The target was a bacterial protein annotated as bacteriocin-protection, YdeI or OmpD-associated, possibly just one domain of it: MPADLAGALALDPATAELWRGLTPLGRNEFVCWVEDAKKPETRQRRIRRTEEEMHEGKRRPCCWPGCKHRERTGR

The starting binder was an antibody Fv: VH: QVQLQQPGAELVKPGASVKLSCKASGYTFTSLWMHWVKQRPGRGLEWIGRIDPKLGITAYNEKFKSKATLQVDKPSSTAYMQLSSLTSEDSAVYYCARNESEENAALGYWGQGTTLTVSS VL: QAVVTQESALTTSPGETVTLTCRSSTGDPEDLRDANWVQEKPDHLFTGLIGGTSIRLPGVPARFSGSLIGDKAALTITGGQTEDEAIYFCALNIRKLKVFGGGTKLTVL

Structure prediction before any mutation:
Amino acid sequence: MPADLAGALALDPATAELWRGLTPLGRNEFVCWVEDAKKPETRQRRIRRTEEEMHEGKRRPCCWPGCKHRERTGR
Amino acid sequence: QVQLQQPGAELVKPGASVKLSCKASGYTFTSLWMHWVKQRPGRGLEWIGRIDPKLGITAYNEKFKSKATLQVDKPSSTAYMQLSSLTSEDSAVYYCARNESEENAALGYWGQGTTLTVSS
Amino acid sequence: QAVVTQESALTTSPGETVTLTCRSSTGDPEDLRDANWVQEKPDHLFTGLIGGTSIRLPGVPARFSGSLIGDKAALTITGGQTEDEAIYFCALNIRKLKVFGGGTKLTVL
């Protein structure tokens, strides 16, 4: 869990509860998505988008081709 | 086949409460959020709120916070919306609608709607 | 308090391309990142068309597409058909709440 993502998720109790309610795979997909960002601006946008997407009812990042961790597990 | 089944009509008296139902089938009920929408003639659609059926976490349009209460019953795969202190302004068609998927929050699936009439 | 604005009515003809638009009163471009489009046909028949601004939902005909045009989300019907006569609503996620536009009545003559 990267510290910047963890800090952002902890700011709002509702966001923290949604995060805990994801599956381990769902949380790993969001973490991988954030860590895949090449630029700091993209990383910060993906951190903000993680919170926003959870509040839209998404349990995995939209439209991302997937994380290498997902491919290795085949799931 | 994903289905959201709602009663076609409800008739209630002013001042009463009503609990509108939305029975889900064809998917894992707890996996996707349920929304409630109000439609009055000539007034378009108003989003009332949504509920995460897994966690019971809700959010409401501020306009409806004192009017509507969203609940679920997991064993029956049924979402509920209770409307309180009914007035003629609450007469409308009410829909449940589900998120399309775990990664797409579009309202992809809709119930047929319940026509609520609040009448003396 | 945010208002989502759509054209109230548009007229097109079979085979023509028509574009419906959806704008947020806040002016924040983030409001358009996840636009939804829904079709209402007679007898309260609602069908989701587009999510994520540009993602066609399964089973939706290819003539429907979503995009951004300037400060608006757009639904384009390429080669419209008579059965596309309907009311089209957009919905935006603004500050974690879903907000519907007023709907566009599309007439196909």
């Amino acid at each position: 869990m990267p510290a910047d993502l963890a800090g952002a998720l902890a700011l709002d109790p509702a966001t923290a509860e949604l995060w805990r309610g994801l599956t381990p795979l769902g949380r790993n997909e969001f973490v991988c998505w954030v860590e895949d960002a090449k630029k700091p601006e993209t990383r910060q946008r993906r951190i903000r988008r993680t919170e926003e997407e959870m509040h839209e009812g998404k349990r995995r990042p939209c439209c991302w081709p997937g994380c290498k961790h997902r491919e290795r597990t085949g799931r | 086949q994903v289905q959201l089944q709602q009663p076609g009509a409800e008739l209630v008296k002013p001042g009463a409460s009503v609990k509108l139902s939305c029975k889900a089938s064809g998917y894992t009920f707890t996996s996707l959020w349920m929304h409630w929408v109000k439609q009055r003639p000539g007034r378009g659609l108003e989003w009332i709120g949504r509920i995460d059926p897994k966690l019971g976490i809700t959010a409401y349009n501020e306009k409806f916070k004192s009017k509507a209460t969203l609940q679920v019953d997991k064993p029956s795969s049924t979402a509920y919306m209770q409307l309180s202190s009914l007035t003629s302004e609450d007469s409308a068609v009410y829909y449940c609608a589900r998120n399309e998927s775990e990664e797409n929050a579009a309202l992809g699936y809709w119930g047929q709607g319940t026509t609520l009439t609040v009448s003396s | 308090q945010a208002v989502v604005t759509q054209e109230s009515a548009l007229t097109t003809s079979p085979g023509e391309t028509v574009t419906l638009t959806c704008r947020s009163s806040t002016g924040d471009p983030e409001d358009l990142r996840d636009a939804n489009w829904v079709q209402e046909k007679p007898d309260h028949l609602f069908t989701g068309l587009i999510g994520g601004t540009s993602i066609r939902l399964p089973g939706v005909p290819a003539r429907f597409s979503g995009s951004l045009i300037g400060d608006k989300a757009a639904l384009t019907i390429t080669g419209g058909q008579t059965e596309d006569e309907a009311i089209y609503f957009c919905a935006l996620n603004i500050r974690k709440l879903k907000v519907f536009g007023g709907g566009t009545k599309l007439t196909v003559l």

The site combined helical residues, including Leu18, Glu51, His55 and Glu56, with loops carrying Asp12 and the basic stretch Lys58, Arg59 and Arg60. Target residues appear here without a prefix, while H: and L: mark the antibody's heavy and light chains, each numbered sequentially. All structures and effects came from comparing computed models, and none was measured.

## Mutant 1: L:Lys96

Swapped into the starting design, the change of L:lysine 96 to glycine impaired predicted binding. In CDR-L3, the lysine had formed salt bridges with Asp12 and Glu51 and rested against Glu51 and His55. Glycine only grazed His55 and Glu56, probably leaving the acidic patch without a partner.

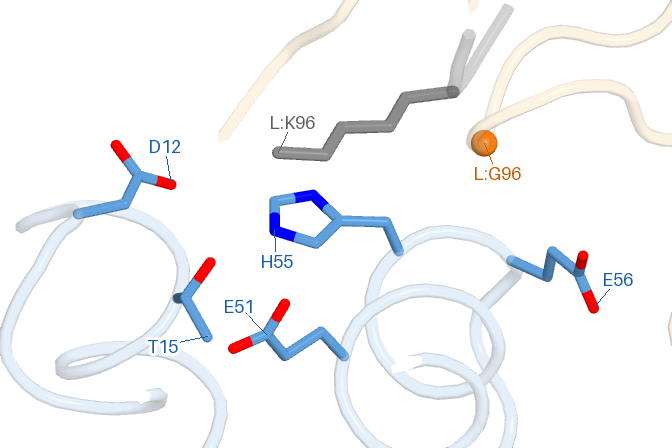
L:Lys96 to glycine near Asp12, Glu51 and His55, with the old side chain gray, the new one orange and target residues blue. Throughout, dashed lines are the polar contacts of just the one model drawn; the text follows the consensus of the predictions, so the two can differ.

## Mutant 2: H:Thr30 and L:Asn93

With H:threonine 30 changed to isoleucine and L:asparagine 93 to threonine, the modelled interaction was essentially unaffected. Position 30 in CDR-H1 hydrogen-bonded to Arg59 through its backbone, which isoleucine could do equally well. L:Thr93 in CDR-L3 lay against Glu56 as the asparagine had, though H:Trp33 lost touch with Leu18. Neither mutation was kept.

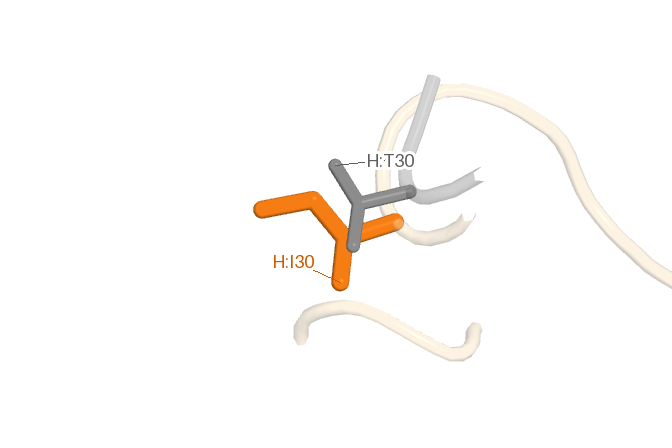
H:Thr30 to isoleucine, with no target residue close enough to draw.

## Mutant 3: H:Glu103

Mutating H:glutamate 103 to arginine was a probable improvement in the models. The CDR-H3 glutamate had only skimmed the loop from Lys58 to Cys62. Arginine formed a salt bridge with Glu29, hydrogen-bonded to the Pro61 backbone and lay along Arg60, while H:Glu102 gained a backbone hydrogen bond with Arg60. These gains apparently outweighed the nearby positive charge of Arg60, and this mutant became the running best.

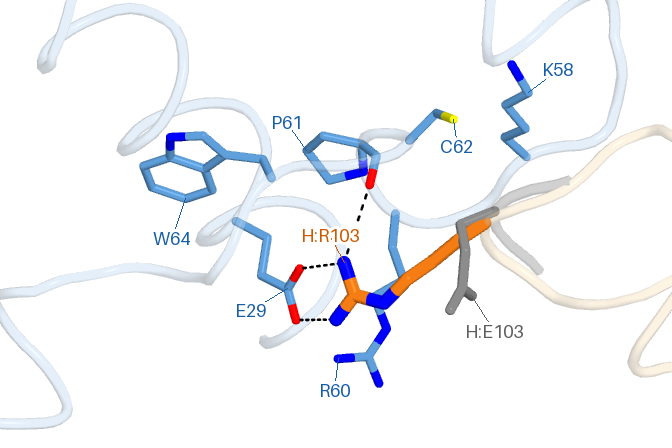
H:Glu103 to arginine, with Glu29, Arg60 and Pro61.

## Mutant 4: L:Asp34

Swapped into the running best, L:aspartate 34 to asparagine did not appreciably alter predicted binding. The CDR-L1 aspartate had paired with Lys58 while sitting near the like-charged Glu56. Asparagine gave up the salt bridge but nestled against Glu56 and hydrogen-bonded to it. The trade seemed even, and aspartate stayed.

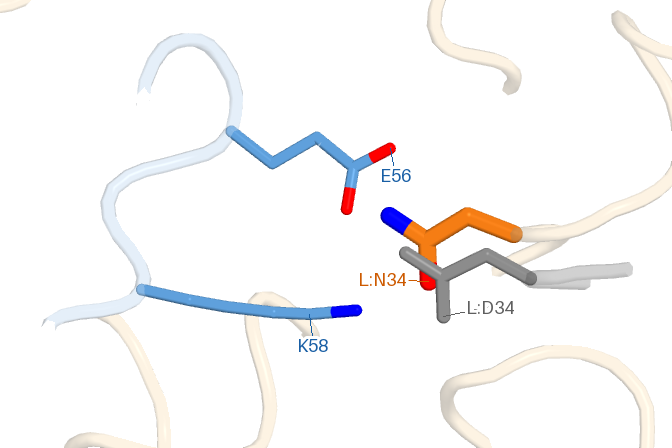
L:Asp34 to asparagine, with Glu56 and Lys58.

## Mutant 5: H:Asp52 and H:Asn99

When H:aspartate 52 became tryptophan and H:asparagine 99 became arginine, the computed interaction suffered. In CDR-H2, tryptophan replaced a salt bridge to Arg59 with packing against Leu18, Gly21 and Arg59. In CDR-H3, arginine kept the hydrogen bond to the Glu56 backbone and added one to that of Gly57.

Nearby, H:Thr30 lost its bond to Arg59, and H:Trp33 shifted away from His55 and Glu56. Loosening the hold on Arg59 was a plausible cause, but the pair left the blame unresolved, and both were dropped.

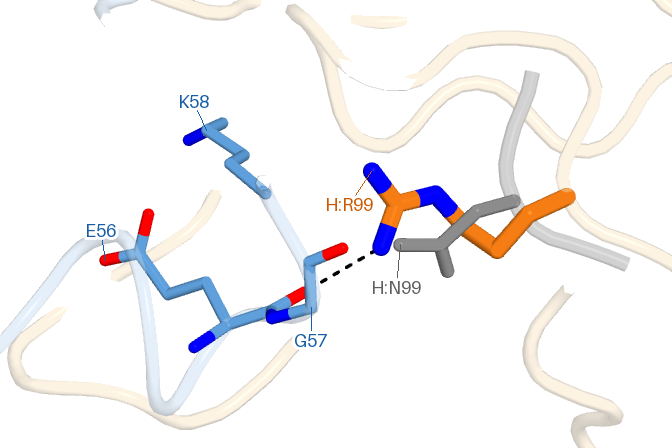
H:Asn99 to arginine, with Glu56, Gly57 and Lys58.

## Mutant 6: L:Ile55

Shortening L:isoleucine 55 to valine was a probable wash for predicted binding. The CDR-L2 isoleucine had touched Cys63, whereas valine made no lasting contact. That small hydrophobic contact evidently contributed little, and the running best was unchanged.

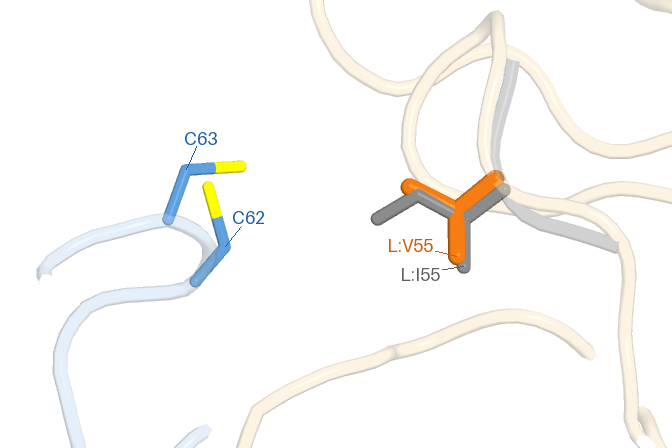
L:Ile55 to valine, with Cys62 and Cys63.

## Mutant 7: H:Asp52

Placed alone in the running best, H:aspartate 52 to phenylalanine weakened predicted binding. The ring leaned on Leu18 and Arg59, but the salt bridge vanished, as did the backbone hydrogen bonds from H:Thr30 and H:Ser31 to Arg59. H:Lys54 also ended up near that arginine's like charge. As with tryptophan, aromatic packing seemed a poor substitute for a carboxylate, so aspartate remained.

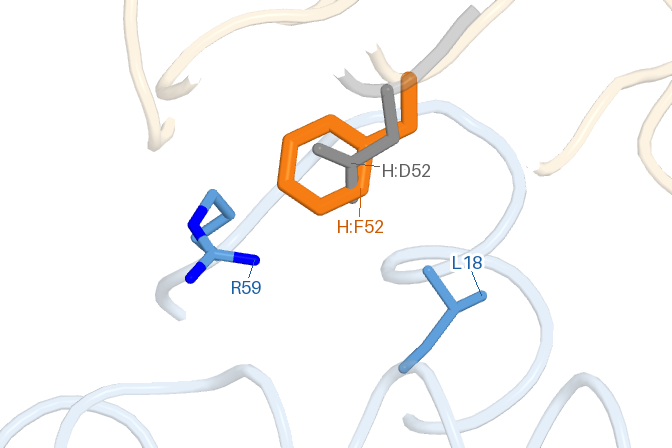
H:Asp52 to phenylalanine, with Leu18 and Arg59.

## Mutant 8: L:Lys96

The modelled interaction benefited when L:lysine 96 became arginine. The salt bridges to Asp12 and Glu51 survived, along with the packing on His55, and a hydrogen bond to Thr15 appeared. Arginine's broad guanidinium group offers more hydrogen-bond donors than lysine's amine, which may have suited this cluster of acceptors. This became the running best.

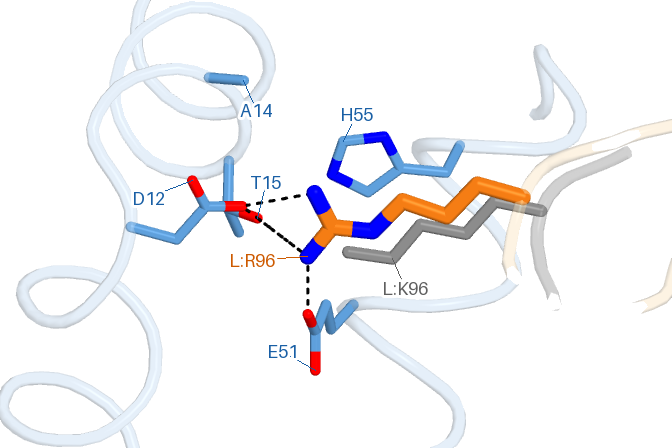
L:Lys96 to arginine, with Asp12, Thr15, Glu51 and His55.

## Mutant 9: H:Arg103 and L:Arg96

Changing H:arginine 103 to tyrosine together with L:arginine 96 to leucine was a probable impairment in the models, and a large one. Tyrosine still lay against Arg60 but lost the Glu29 salt bridge and the Pro61 hydrogen bond. Leucine retained His55 but let go of Asp12, Glu51 and Thr15. Uncharged replacements seemed unable to serve these acidic partners, though each mutation's share was unknown. Both arginines stayed.

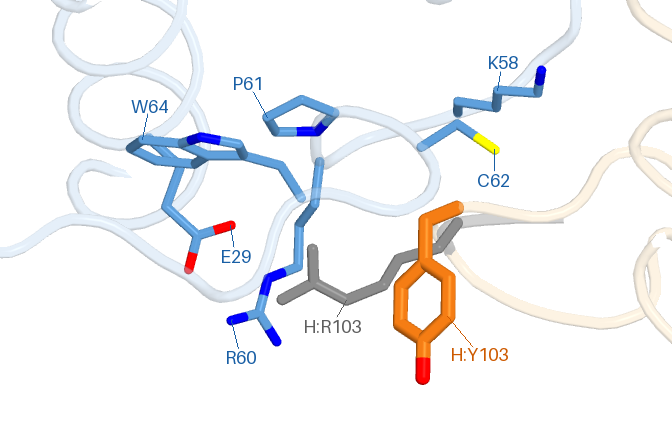
H:Arg103 to tyrosine, with Glu29, Arg60 and Pro61.

## Mutant 10: L:Ile55 and L:Arg96

Introduced into the running best, L:isoleucine 55 to threonine and L:arginine 96 to leucine sharply impaired predicted binding. Threonine lost Cys63, while leucine sat against Glu52 and His55 without any of arginine's polar bonds. Since valine had shed the Cys63 contact harmlessly, position 96 was the likelier culprit, although it was not isolated here. The pair was discarded.

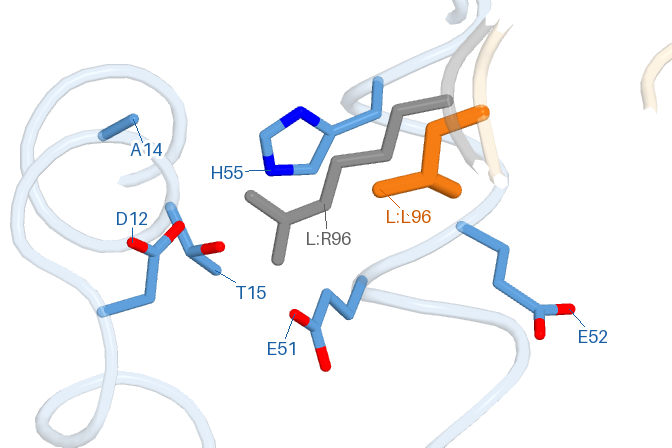
L:Arg96 to leucine, with Asp12, Glu51, Glu52 and His55.

## Mutant 11: H:Leu55 and L:Arg96

With H:leucine 55 changed to asparagine and L:arginine 96 to phenylalanine, the predicted interaction suffered. The CDR-H2 leucine had covered Leu18 and Gly21, where asparagine found no stable contact. Phenylalanine spread across Glu51, Glu52 and His55 but could form no salt bridges, and H:Thr30 lost its bond to Arg59. Either the lost hydrophobic cover or the lost charge could have mattered, and neither mutation went forward.

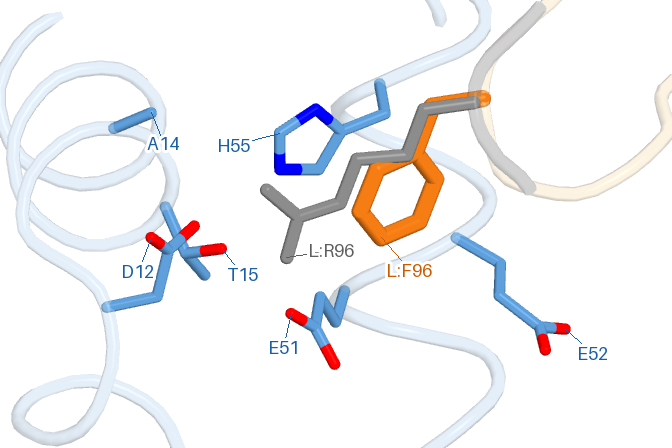
L:Arg96 to phenylalanine, with Asp12, Glu51, Glu52 and His55.

## Mutant 12: L:Ser54

Replacing L:serine 54 with proline came out as a probable wash in the models. Neither residue at this CDR-L2 position engaged the target consistently. Elsewhere, L:Glu30 lost a salt bridge to Arg48 and L:Asp34 stopped packing against Glu56, at no evident cost. Serine was retained.

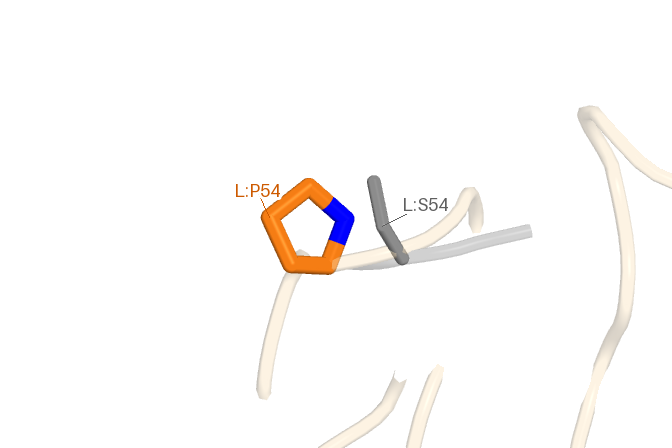
L:Ser54 to proline, with no target residue near enough to show.

## Mutant 13: H:Arg50 and L:Asn93

Swapped into the running best, H:arginine 50 to lysine and L:asparagine 93 to aspartate boosted predicted binding. The CDR-H2 arginine had bonded to the His55 backbone in the starting design but by now scarcely reached it, and lysine restored that hydrogen bond. L:Asp93 stayed against Glu56, bringing a like charge close. H:Trp33 exchanged Glu56 for Leu18, and H:Leu55 picked up Glu17.

The contacts did not explain why an acid beside Glu56 was acceptable, and neither mutation could be credited alone. Both entered the running best.

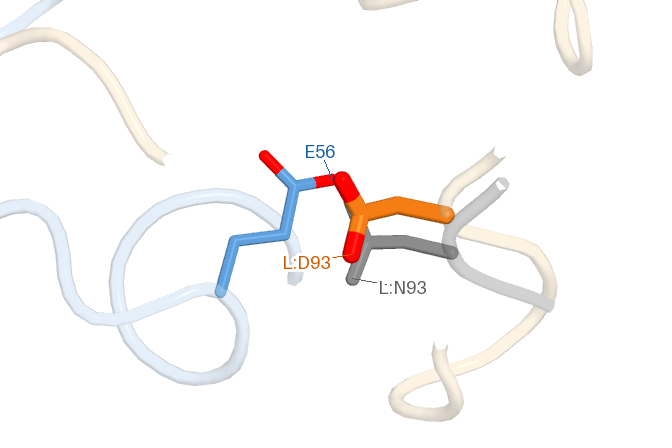
L:Asn93 to aspartate, with Glu56.

## Mutant 14: H:Trp33

The computed interaction was largely unaffected by H:tryptophan 33 to phenylalanine. The CDR-H1 tryptophan had rested on Leu18 and Gly57, and the smaller ring settled on Glu56, Gly57 and Arg59. Either aromatic seemed able to fill this space, and tryptophan stayed.

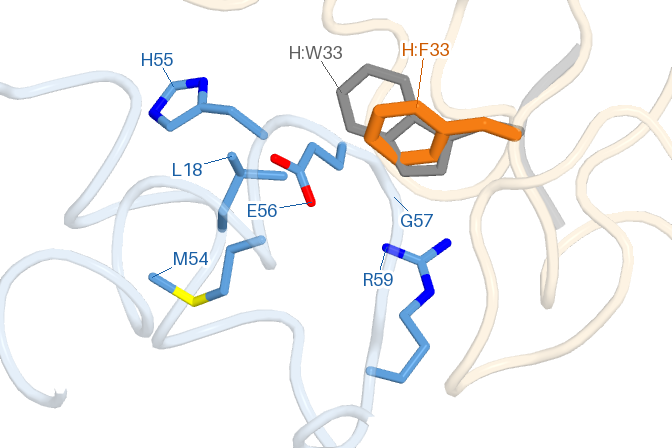
H:Trp33 to phenylalanine, with Leu18, Glu56, Gly57 and Arg59.

## Mutant 15: L:Arg33

Mutating L:arginine 33 to tryptophan was a probable wash for modelled binding. In the running best, this CDR-L1 arginine only brushed Arg49. Tryptophan lay against Arg45 instead, but that contact apparently added little, and the mutation was not adopted.

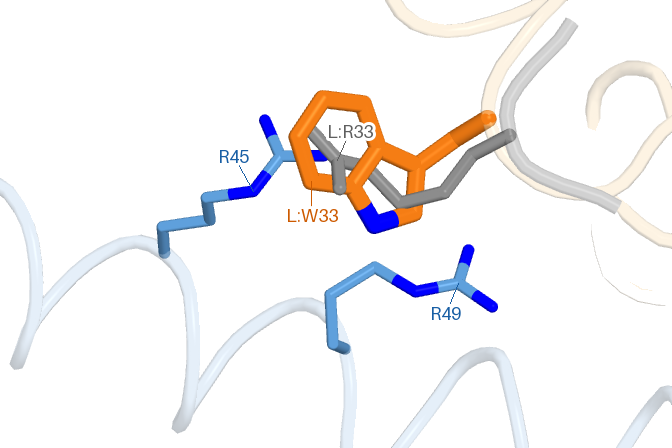
L:Arg33 to tryptophan, with Arg45 and Arg49.

## Mutant 16: H:Ile57 and H:Ala105

Added to the running best, H:isoleucine 57 to arginine and H:alanine 105 to aspartate severely impaired predicted binding. In CDR-H2, the isoleucine had packed against Glu17 and Leu18, while arginine touched Ala14 and Leu18 and formed a salt bridge with Glu17. In CDR-H3, aspartate paired with Lys58 but pressed its charge against Glu56, where alanine had rested. H:Asn99 lost its hydrogen bond to the Glu56 backbone.

Crowding another acid around Glu56, already flanked by L:Asp34 and L:Asp93, may have outweighed the new salt bridges, though the arginine could also have contributed. Both were rejected.

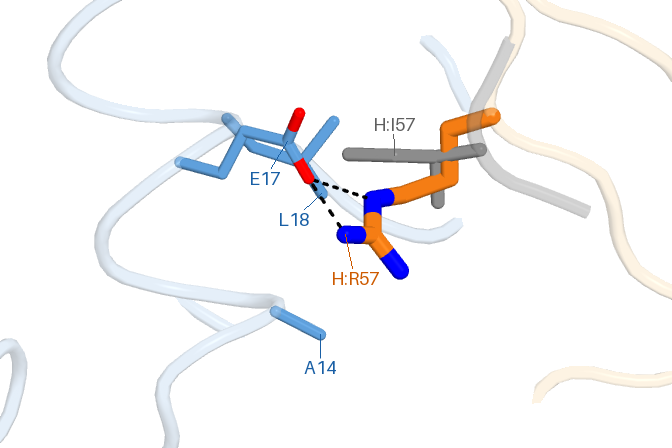
H:Ile57 to arginine, with Ala14, Glu17 and Leu18.

## Mutant 17: H:Leu55 and H:Arg103

When H:leucine 55 became alanine and H:arginine 103 became asparagine, the modelled interaction suffered. Alanine kept Glu17 but fell short of Leu18 and Gly21. Asparagine lost the bonds to Glu29 and Pro61, merely skimming the loop as the original glutamate had, and H:Glu102 lost its backbone bond with Arg60. Lost reach at either position could have explained the decline, and neither mutation was kept.

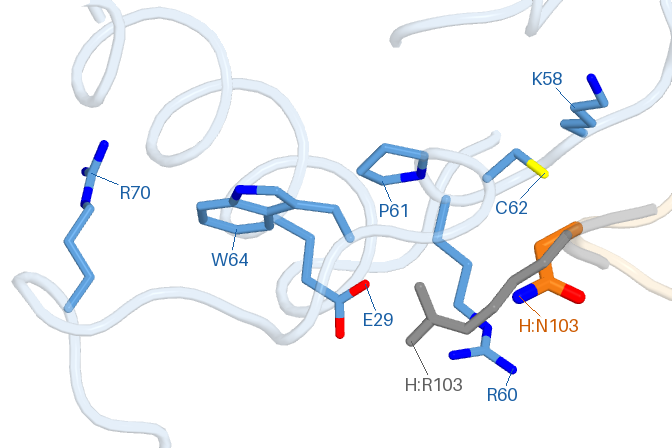
H:Arg103 to asparagine, with Glu29, Arg60 and Pro61.

## The final design

The best design overall was mutant 13: VH: QVQLQQPGAELVKPGASVKLSCKASGYTFTSLWMHWVKQRPGRGLEWIGKIDPKLGITAYNEKFKSKATLQVDKPSSTAYMQLSSLTSEDSAVYYCARNESERNAALGYWGQGTTLTVSS VL: QAVVTQESALTTSPGETVTLTCRSSTGDPEDLRDANWVQEKPDHLFTGLIGGTSIRLPGVPARFSGSLIGDKAALTITGGQTEDEAIYFCALDIRRLKVFGGGTKLTVL

It carried H:glutamate 103 to arginine, L:lysine 96 to arginine, H:arginine 50 to lysine and L:asparagine 93 to aspartate. Its predicted binding was far better than the starting design's, and its interface was modelled with confidence.

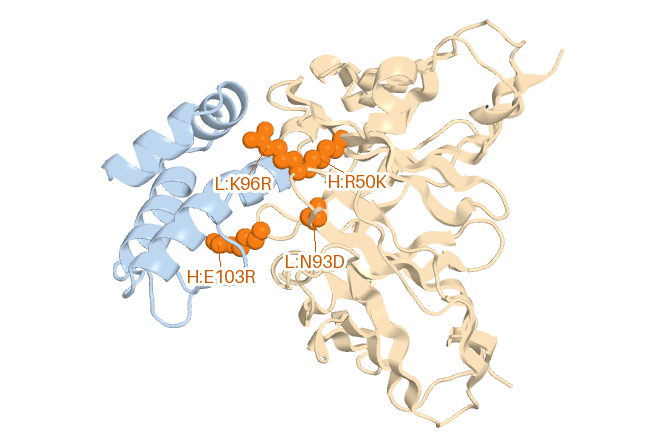
The whole final complex, with the target pale blue, the binder pale orange and side chains that differ from the start as orange spheres.

## What this target wants

The predictions favored long, positive side chains facing the target's acids: L:Arg96 for Asp12 and Glu51, and H:Arg103 for Glu29 and the Pro61 backbone. They also favored H:Asp52 opposite Arg59, within a network of backbone hydrogen bonds from H:Thr30, H:Ser31 and H:Glu102. H:Lys50, bonded to the His55 backbone, and L:Asp93 were supported only as a pair.

Around Leu18, the models appeared to prefer the hydrophobic cover of H:Leu55 and H:Ile57, although these were only changed alongside other residues. Either tryptophan or phenylalanine served at H:33, and the mutations tried at H:30, L:33, L:34 and L:54 made little difference, as did valine at L:55.

The predictions argued against removing the charge at L:96, putting an aromatic ring at H:52 and, less certainly, shortening H:103 or adding an acid at H:105. New salt bridges were no guarantee of a predicted gain, and the favored designs kept the existing bonds around Glu56 and Arg59.